The target is a tetratricopeptide repeat-containing protein from Alicyclobacillus macrosporangiidus.

Target sequence: MAKAYLNKGLSKRANEILDQITAPAGVNDAMELALLYKRAGDMQKAHNVFASNYDVLMNDPNPTRQAWCWMDLANTLIWLRAPDSDIRRAFEKAIELLPSEPRFKDVYARWQGRAQRNNRKT

Starting nanobody, numbered sequentially along the chain: QVQLQESGGGLVQAGGSLKLSCTASGLTLSLIGMGWFRQIARKKREFVASIRTYNGKTNYLDSVKGRFIISRDDAKNTLYLQMNSLKPEDTAVYYCAALTIPGRPDDEEEYSYWGQGTQVTVSS

All structures and binding effects here are computed rather than measured, and they may be mistaken.

## Trial 1: Pro102Met

In the Pro102Met variant, the binder's predicted hold on the target is weaker. The mutation replaces a rigid CDR3 proline with a flexible side chain. Neither version docks reliably, so contacts cannot explain the loss. The starting design remains the template, the best design so far.

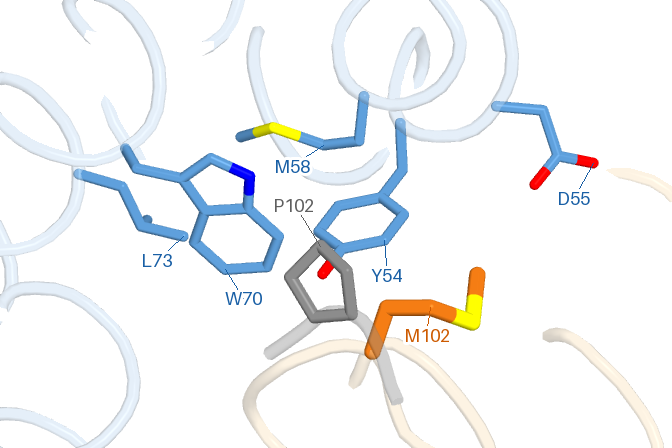
Pro102Met beside target Tyr54, Met58, Trp70 and Leu73, with the old side chain gray, the new one orange and target residues blue. Only one of the repeated predictions is pictured each time, with dashes for its possible hydrogen bonds; only those that persist from model to model count as bonds in the text.

## Trial 2: Gly103Leu and Ser112Asp

The variant carrying Gly103Leu and Ser112Asp is predicted to be the weaker binder. These mutations add bulk and negative charge to CDR3, but the pose stays uncertain and neither can be singled out. The template stands.

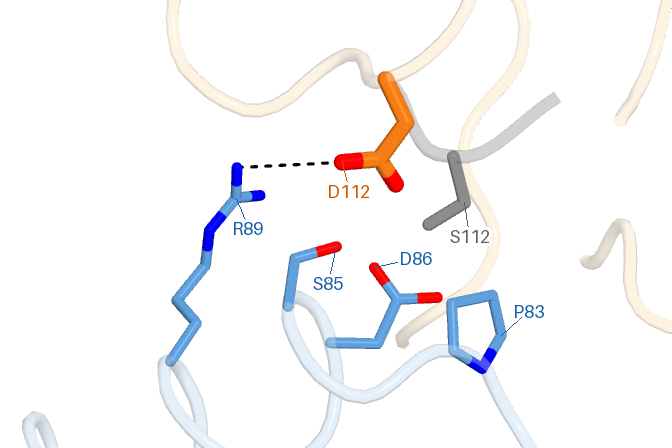
Ser112Asp near target Pro83, Ser85, Asp86 and Arg89.

## Trial 3: Gly33Ala

Gly33Ala appears to boost predicted binding, and it enters the template. The binder now takes a defined pose, although Ala33 in CDR1 makes no consistent contact with the target. Alanine restricts the backbone more than glycine does, so it may help indirectly by steadying the loop.

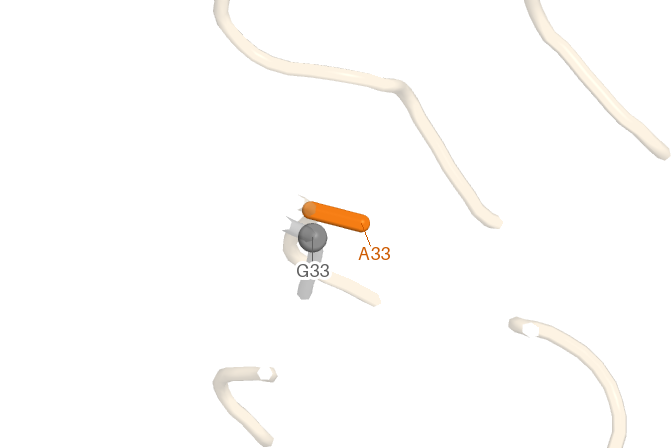
Gly33Ala, with no target residue close enough to draw.

## Trial 4: Gly103Trp

In terms of predicted binding, Gly103Trp is a large step backward. The template's Gly103 forms a backbone hydrogen bond with target Tyr54, whereas the variant has no reliable pose. A bulky indole probably cannot fit where the loop runs so close to the target.

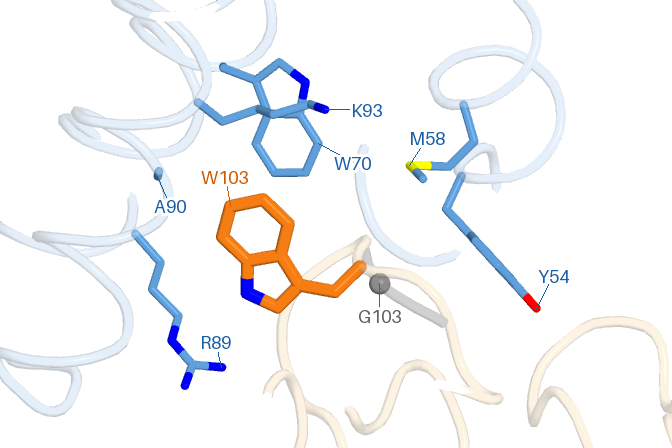
Gly103Trp near target Tyr54, Met58, Trp70 and Arg89.

## Trial 5: Thr100Ala and Gly103Arg

The computed outcome of Thr100Ala with Gly103Arg is a large loss. In the template, Thr100 of CDR3 hydrogen-bonds to target Asp86 and, through its backbone, to His47, while Gly103 bonds to target Tyr54. The variant no longer docks convincingly. Either the missing hydroxyl or the long, charged arginine could be responsible.

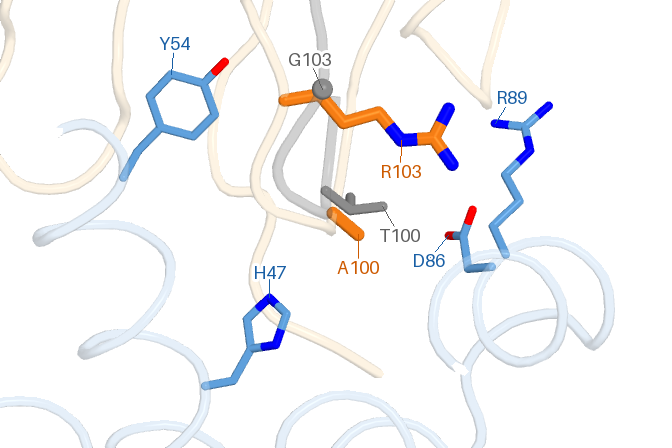
Thr100Ala and Gly103Arg near target His47, Tyr54, Asp86 and Arg89.

## Trial 6: Thr100Gly and Glu110Gln

With Thr100Gly and Glu110Gln, modelled recognition of the target improves, and both are carried forward. Gly100 gives up the bond to target Asp86 but keeps the backbone bond to His47, so the threonine hydroxyl is dispensable here.

Further along CDR3, Glu110 forms a salt bridge with target Arg89. Neutral Gln110 instead rests against that arginine and hydrogen-bonds to it through both side chain and backbone. Binder Pro102 also gains a backbone bond to Arg89. This network may outweigh the lost charge pair, though the two mutations cannot be judged separately.

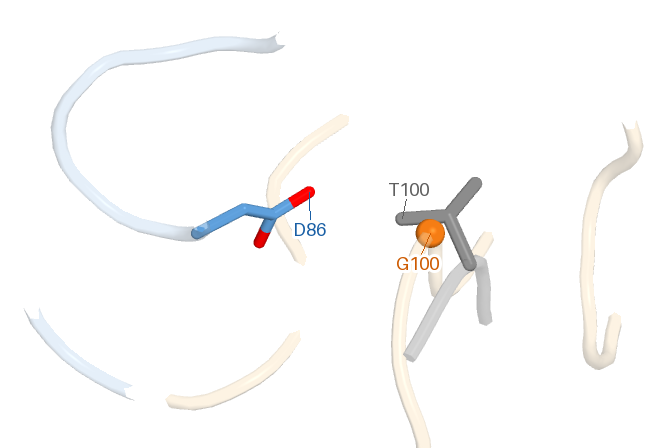
Thr100Gly beside target Asp86.

## Trial 7: Leu99Gln and Gly100Tyr

With Leu99Gln and Gly100Tyr, the binder's predicted hold is much weaker. In the template, Leu99 of CDR3 only grazes target Arg89, and Gly100 bonds to target His47. The variant lacks a dependable pose. Tyrosine may crowd the interface, or polar glutamine may unsettle the loop.

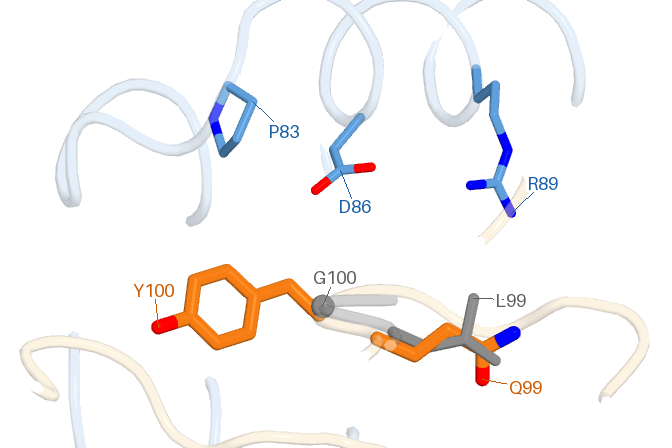
Leu99Gln and Gly100Tyr near target Pro83, Asp86 and Arg89.

## Trial 8: Leu99Asp

The Leu99Asp variant is predicted to bind far more weakly than the template. Aspartate might seem a natural partner for target Arg89, yet no clear pose survives. Because Leu99 hardly contacts the target, its hydrophobic side chain may matter mainly for supporting the shape of CDR3.

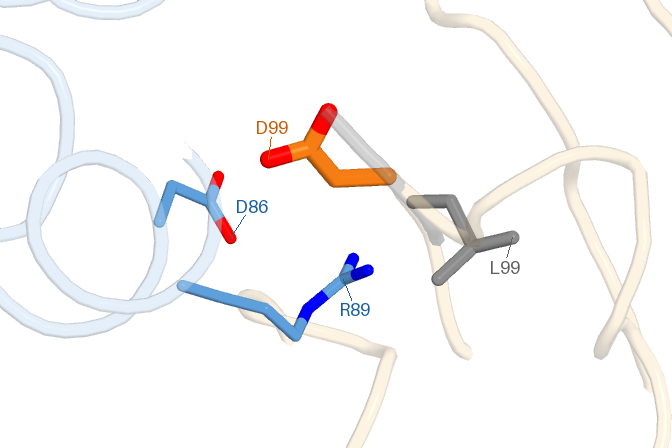
Leu99Asp near target Asp86 and Arg89, with the variant laid onto the template's pose.

## Trial 9: Leu29His and Gly103Ile

Leu29His with Gly103Ile appears to compromise predicted binding severely. The template's Leu29, in CDR1, lies against target His47 and Ala82, and Gly103 brushes target Tyr54 and Arg89. The variant finds no settled pose. Crowding by isoleucine would fit the tryptophan result, but histidine may contribute too.

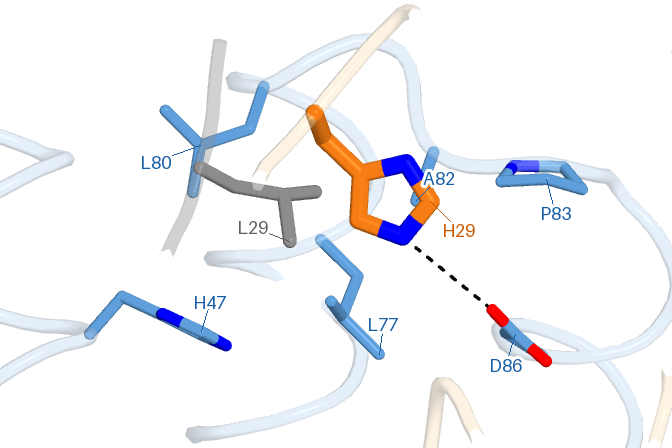
Leu29His near target His47, Leu77, Leu80 and Ala82.

## Trial 10: Leu99Gly and Gln110Val

For predicted binding, Leu99Gly with Gln110Val is a major step backward, and the pose becomes uncertain. Glycine removes the leucine that may brace CDR3, while valine lacks the amide that bonds to target Arg89. Either could account for the loss.

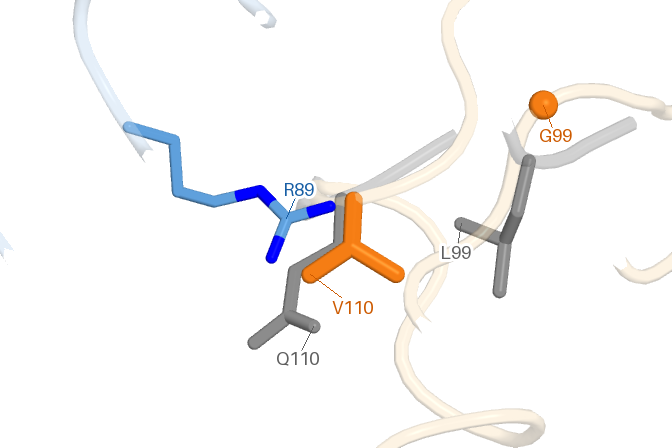
Leu99Gly and Gln110Val near target Arg89, with the variant laid onto the template's pose.

## Trial 11: Gly103Asn and Ser112Gly

The modelled result of Gly103Asn with Ser112Gly is a large loss. The template's Ser112 sits against target Pro83 and hydrogen-bonds to Ser85 and Asp86. This variant removes that hydroxyl and also enlarges residue 103. It docks unreliably, and the two effects cannot be separated.

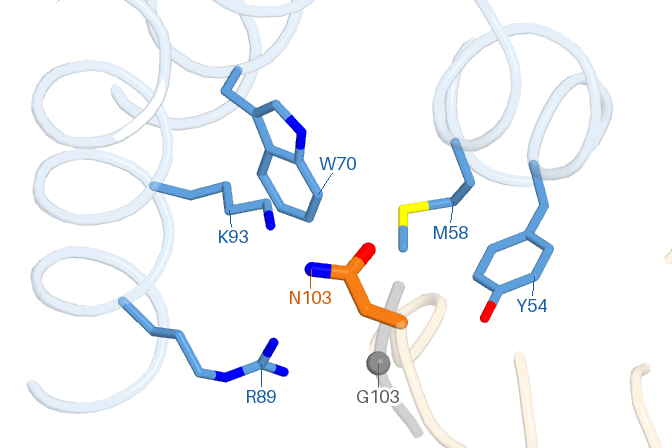
Gly103Asn near target Tyr54, Met58, Trp70 and Arg89, with the variant laid onto the template's pose.

## Trial 12: Leu29Asn

In the Leu29Asn variant, predicted recognition improves, and it becomes the template. Residue 29 trades its packing against target His47 and Ala82 for a backbone hydrogen bond to Gln44, and the pose shifts.

Binder Leu27 now meets target Pro83, binder Arg52 bonds to the backbone of target Ser52, and binder Tyr54 lies against target Asn48. In exchange, the binder loses its backbone bonds from Thr28 to target Gln44 and from Gly100 to His47, and Ile101 leaves target Leu73. The benefit probably comes from this reseating as a whole.

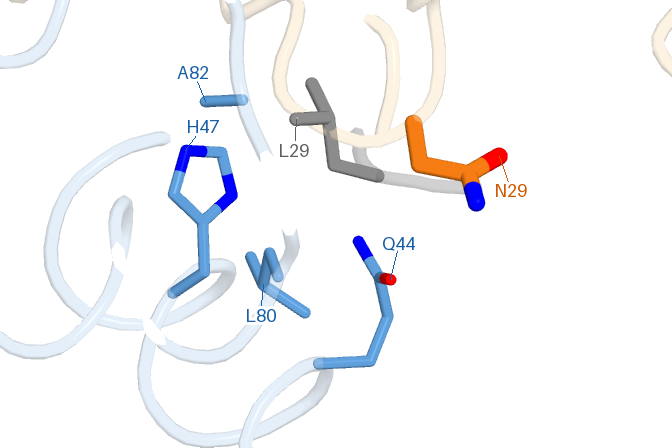
Leu29Asn near target Gln44, His47, Leu80 and Ala82.

## Trial 13: Pro102Met

With Pro102Met on the current template, the binder's computed hold is weaker. Pro102 nestles among target Tyr54, Met58, Trp70 and Leu73. Methionine keeps most of these partners and reaches Leu57 and Cys69, but both it and binder Ile32 lose contact with target Tyr54. Proline's compact, rigid ring seems to suit this hydrophobic patch better than a longer reach does.

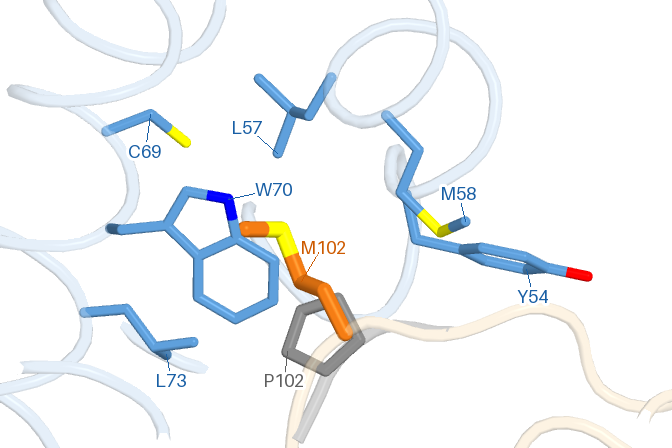
Pro102Met among target Tyr54, Leu57, Met58, Cys69, Trp70 and Leu73.

## Trial 14: Arg52His and Leu99Lys

The variant with Arg52His and Leu99Lys is predicted to be much the weaker binder. Arg52 in CDR2 forms a salt bridge with target Asp55, lies against target Tyr54 and bonds to the backbone of target Ser52. Shorter, largely neutral histidine engages only target Ala51. Lys99 merely grazes target Asp86, as Leu99 does target Tyr54.

Binder Asn29 and Ser30 gain contacts, but Leu27 leaves target Pro83, Ser30 loses its bond to His47, and Ile101 leaves Trp70. The missing salt bridge is a plausible cause, though every replacement of Leu99 has accompanied a loss.

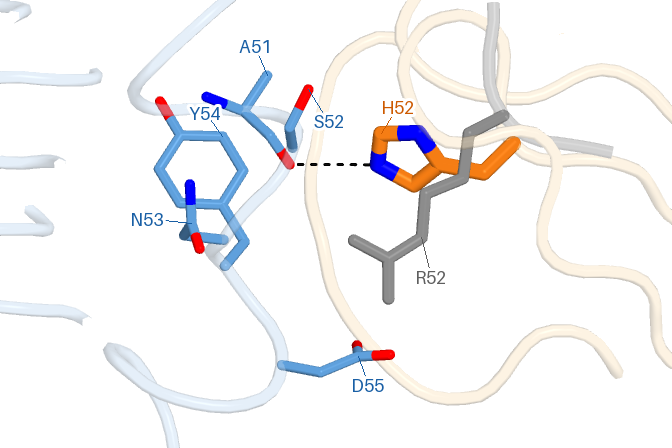
Arg52His near target Ala51, Ser52, Tyr54 and Asp55.

## Trial 15: Gly100Met and Gly103Val

Gly100Met with Gly103Val appears to reduce predicted binding sharply. The template's Gly100 only skims target Asp86, and Gly103 skims target Tyr54 and Met58. With both enlarged, the pose is no longer clear. Light contact need not mean spare room: these glycines may let CDR3 bend and approach closely.

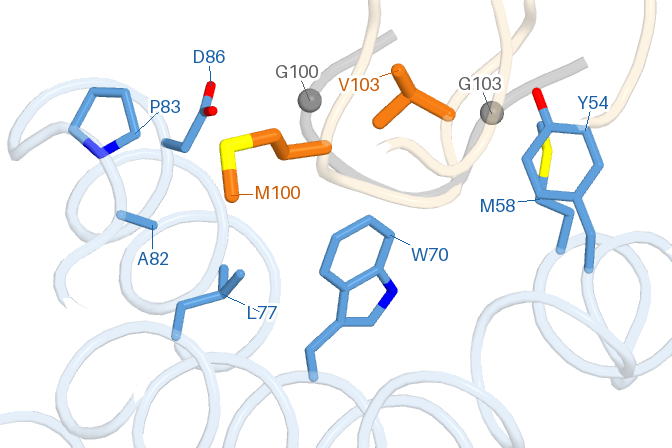
Gly100Met and Gly103Val near target Tyr54, Met58, Trp70 and Asp86.

## Trial 16: Ile32Arg

In predicted binding, Ile32Arg falls far below the template. Ile32 in CDR1 rests on target Ala51 and Tyr54. Arginine keeps both contacts and adds a hydrogen bond to the Ala51 backbone, but the pose shifts.

Binder Ile101 gains target Leu73 and Leu77, while Leu27, Asn29 and Ser30 lose their links to target Pro83, Gln44 and His47, respectively. The long, charged side chain seems to dislodge the rest of CDR1.

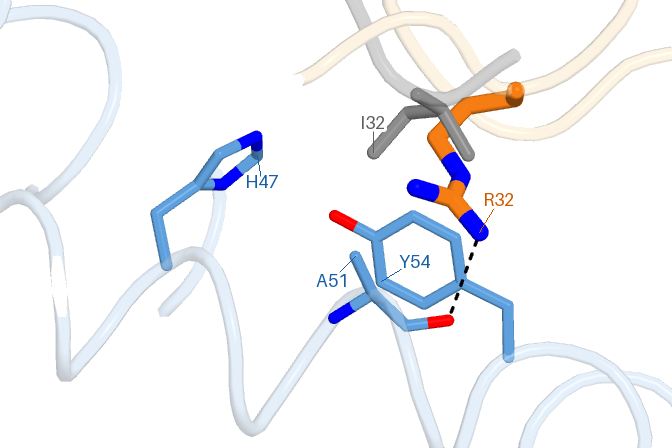
Ile32Arg near target His47, Ala51 and Tyr54.

## Trial 17: Tyr54Gly and Gly103Ala

The predicted outcome of Tyr54Gly with Gly103Ala is an improvement, and both are kept. The binder's Tyr54, in CDR2, bonds to target Gln44 and lies against His47, Asn48 and Ala51. Gly54 gives these up and forms a backbone bond to target Ser52, as does neighboring binder Asn55. Removing the ring may let CDR2 settle closer to the helix.

Ala103 brushes target Tyr54 and Met58 just as glycine does, so a methyl group seems to fit. Binder Gln110 gains a bond to target Arg89, while Tyr113 loses one to Ser85. Neither mutation can be credited alone.

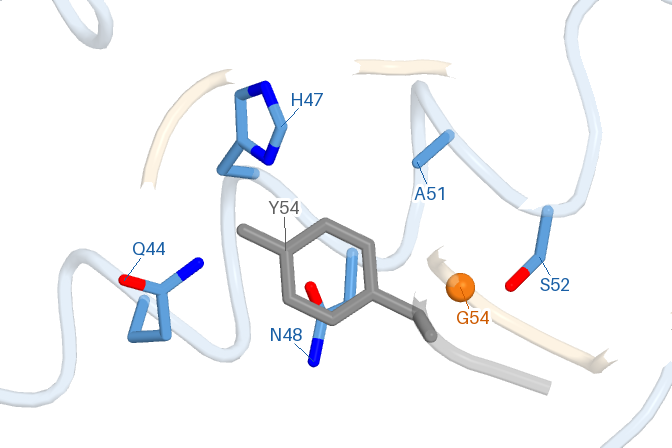
Tyr54Gly near target Gln44, His47, Asn48, Ala51 and Ser52.

## What the target wants

The best design overall carries Leu29Asn, Gly33Ala, Tyr54Gly, Thr100Gly, Gly103Ala and Glu110Gln. It is predicted to bind far better than the start, with moderate confidence in the modelled interface.

Final sequence: QVQLQESGGGLVQAGGSLKLSCTASGLTNSLIAMGWFRQIARKKREFVASIRTGNGKTNYLDSVKGRFIISRDDAKNTLYLQMNSLKPEDTAVYYCAALGIPARPDDEEQYSYWGQGTQVTVSS

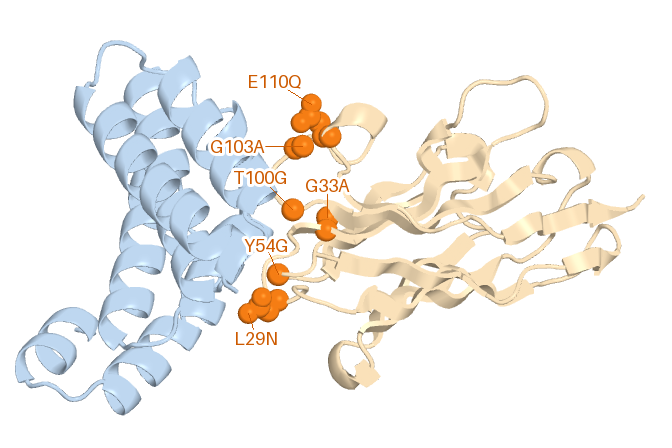
The final complex, with the target pale blue, the binder pale orange and side chains that differ from the start as orange spheres.

The predictions favor a hydrophobic center on the target's largely helical face. Binder Pro102 fits against target Tyr54, Met58, Trp70 and Leu73, with Ile101 on Trp70 and Ile32 on Ala51 and Tyr54.

Around this center, they favor mostly polar partners. In CDR1, Asn29 and Ser30 make backbone bonds to target Gln44 and His47, while Leu27 covers Pro83. In CDR2, Gly54 and Asn55 bond to target Ser52, and positively charged Arg52 and Lys57 pair with target Asp55. In CDR3, neutral Gln110 and Ser112 bond to target Arg89, and Tyr113 to Asp86.

The predictions also favor Ala33 and Leu99, which probably support the loops, along with glycine at binder position 100 and nothing larger than alanine at 103, although the evidence on size comes mostly from paired mutations. They disfavor bulk at those two positions, charge at 32 or 99, and methionine at 102, even where the new side chain adds contacts.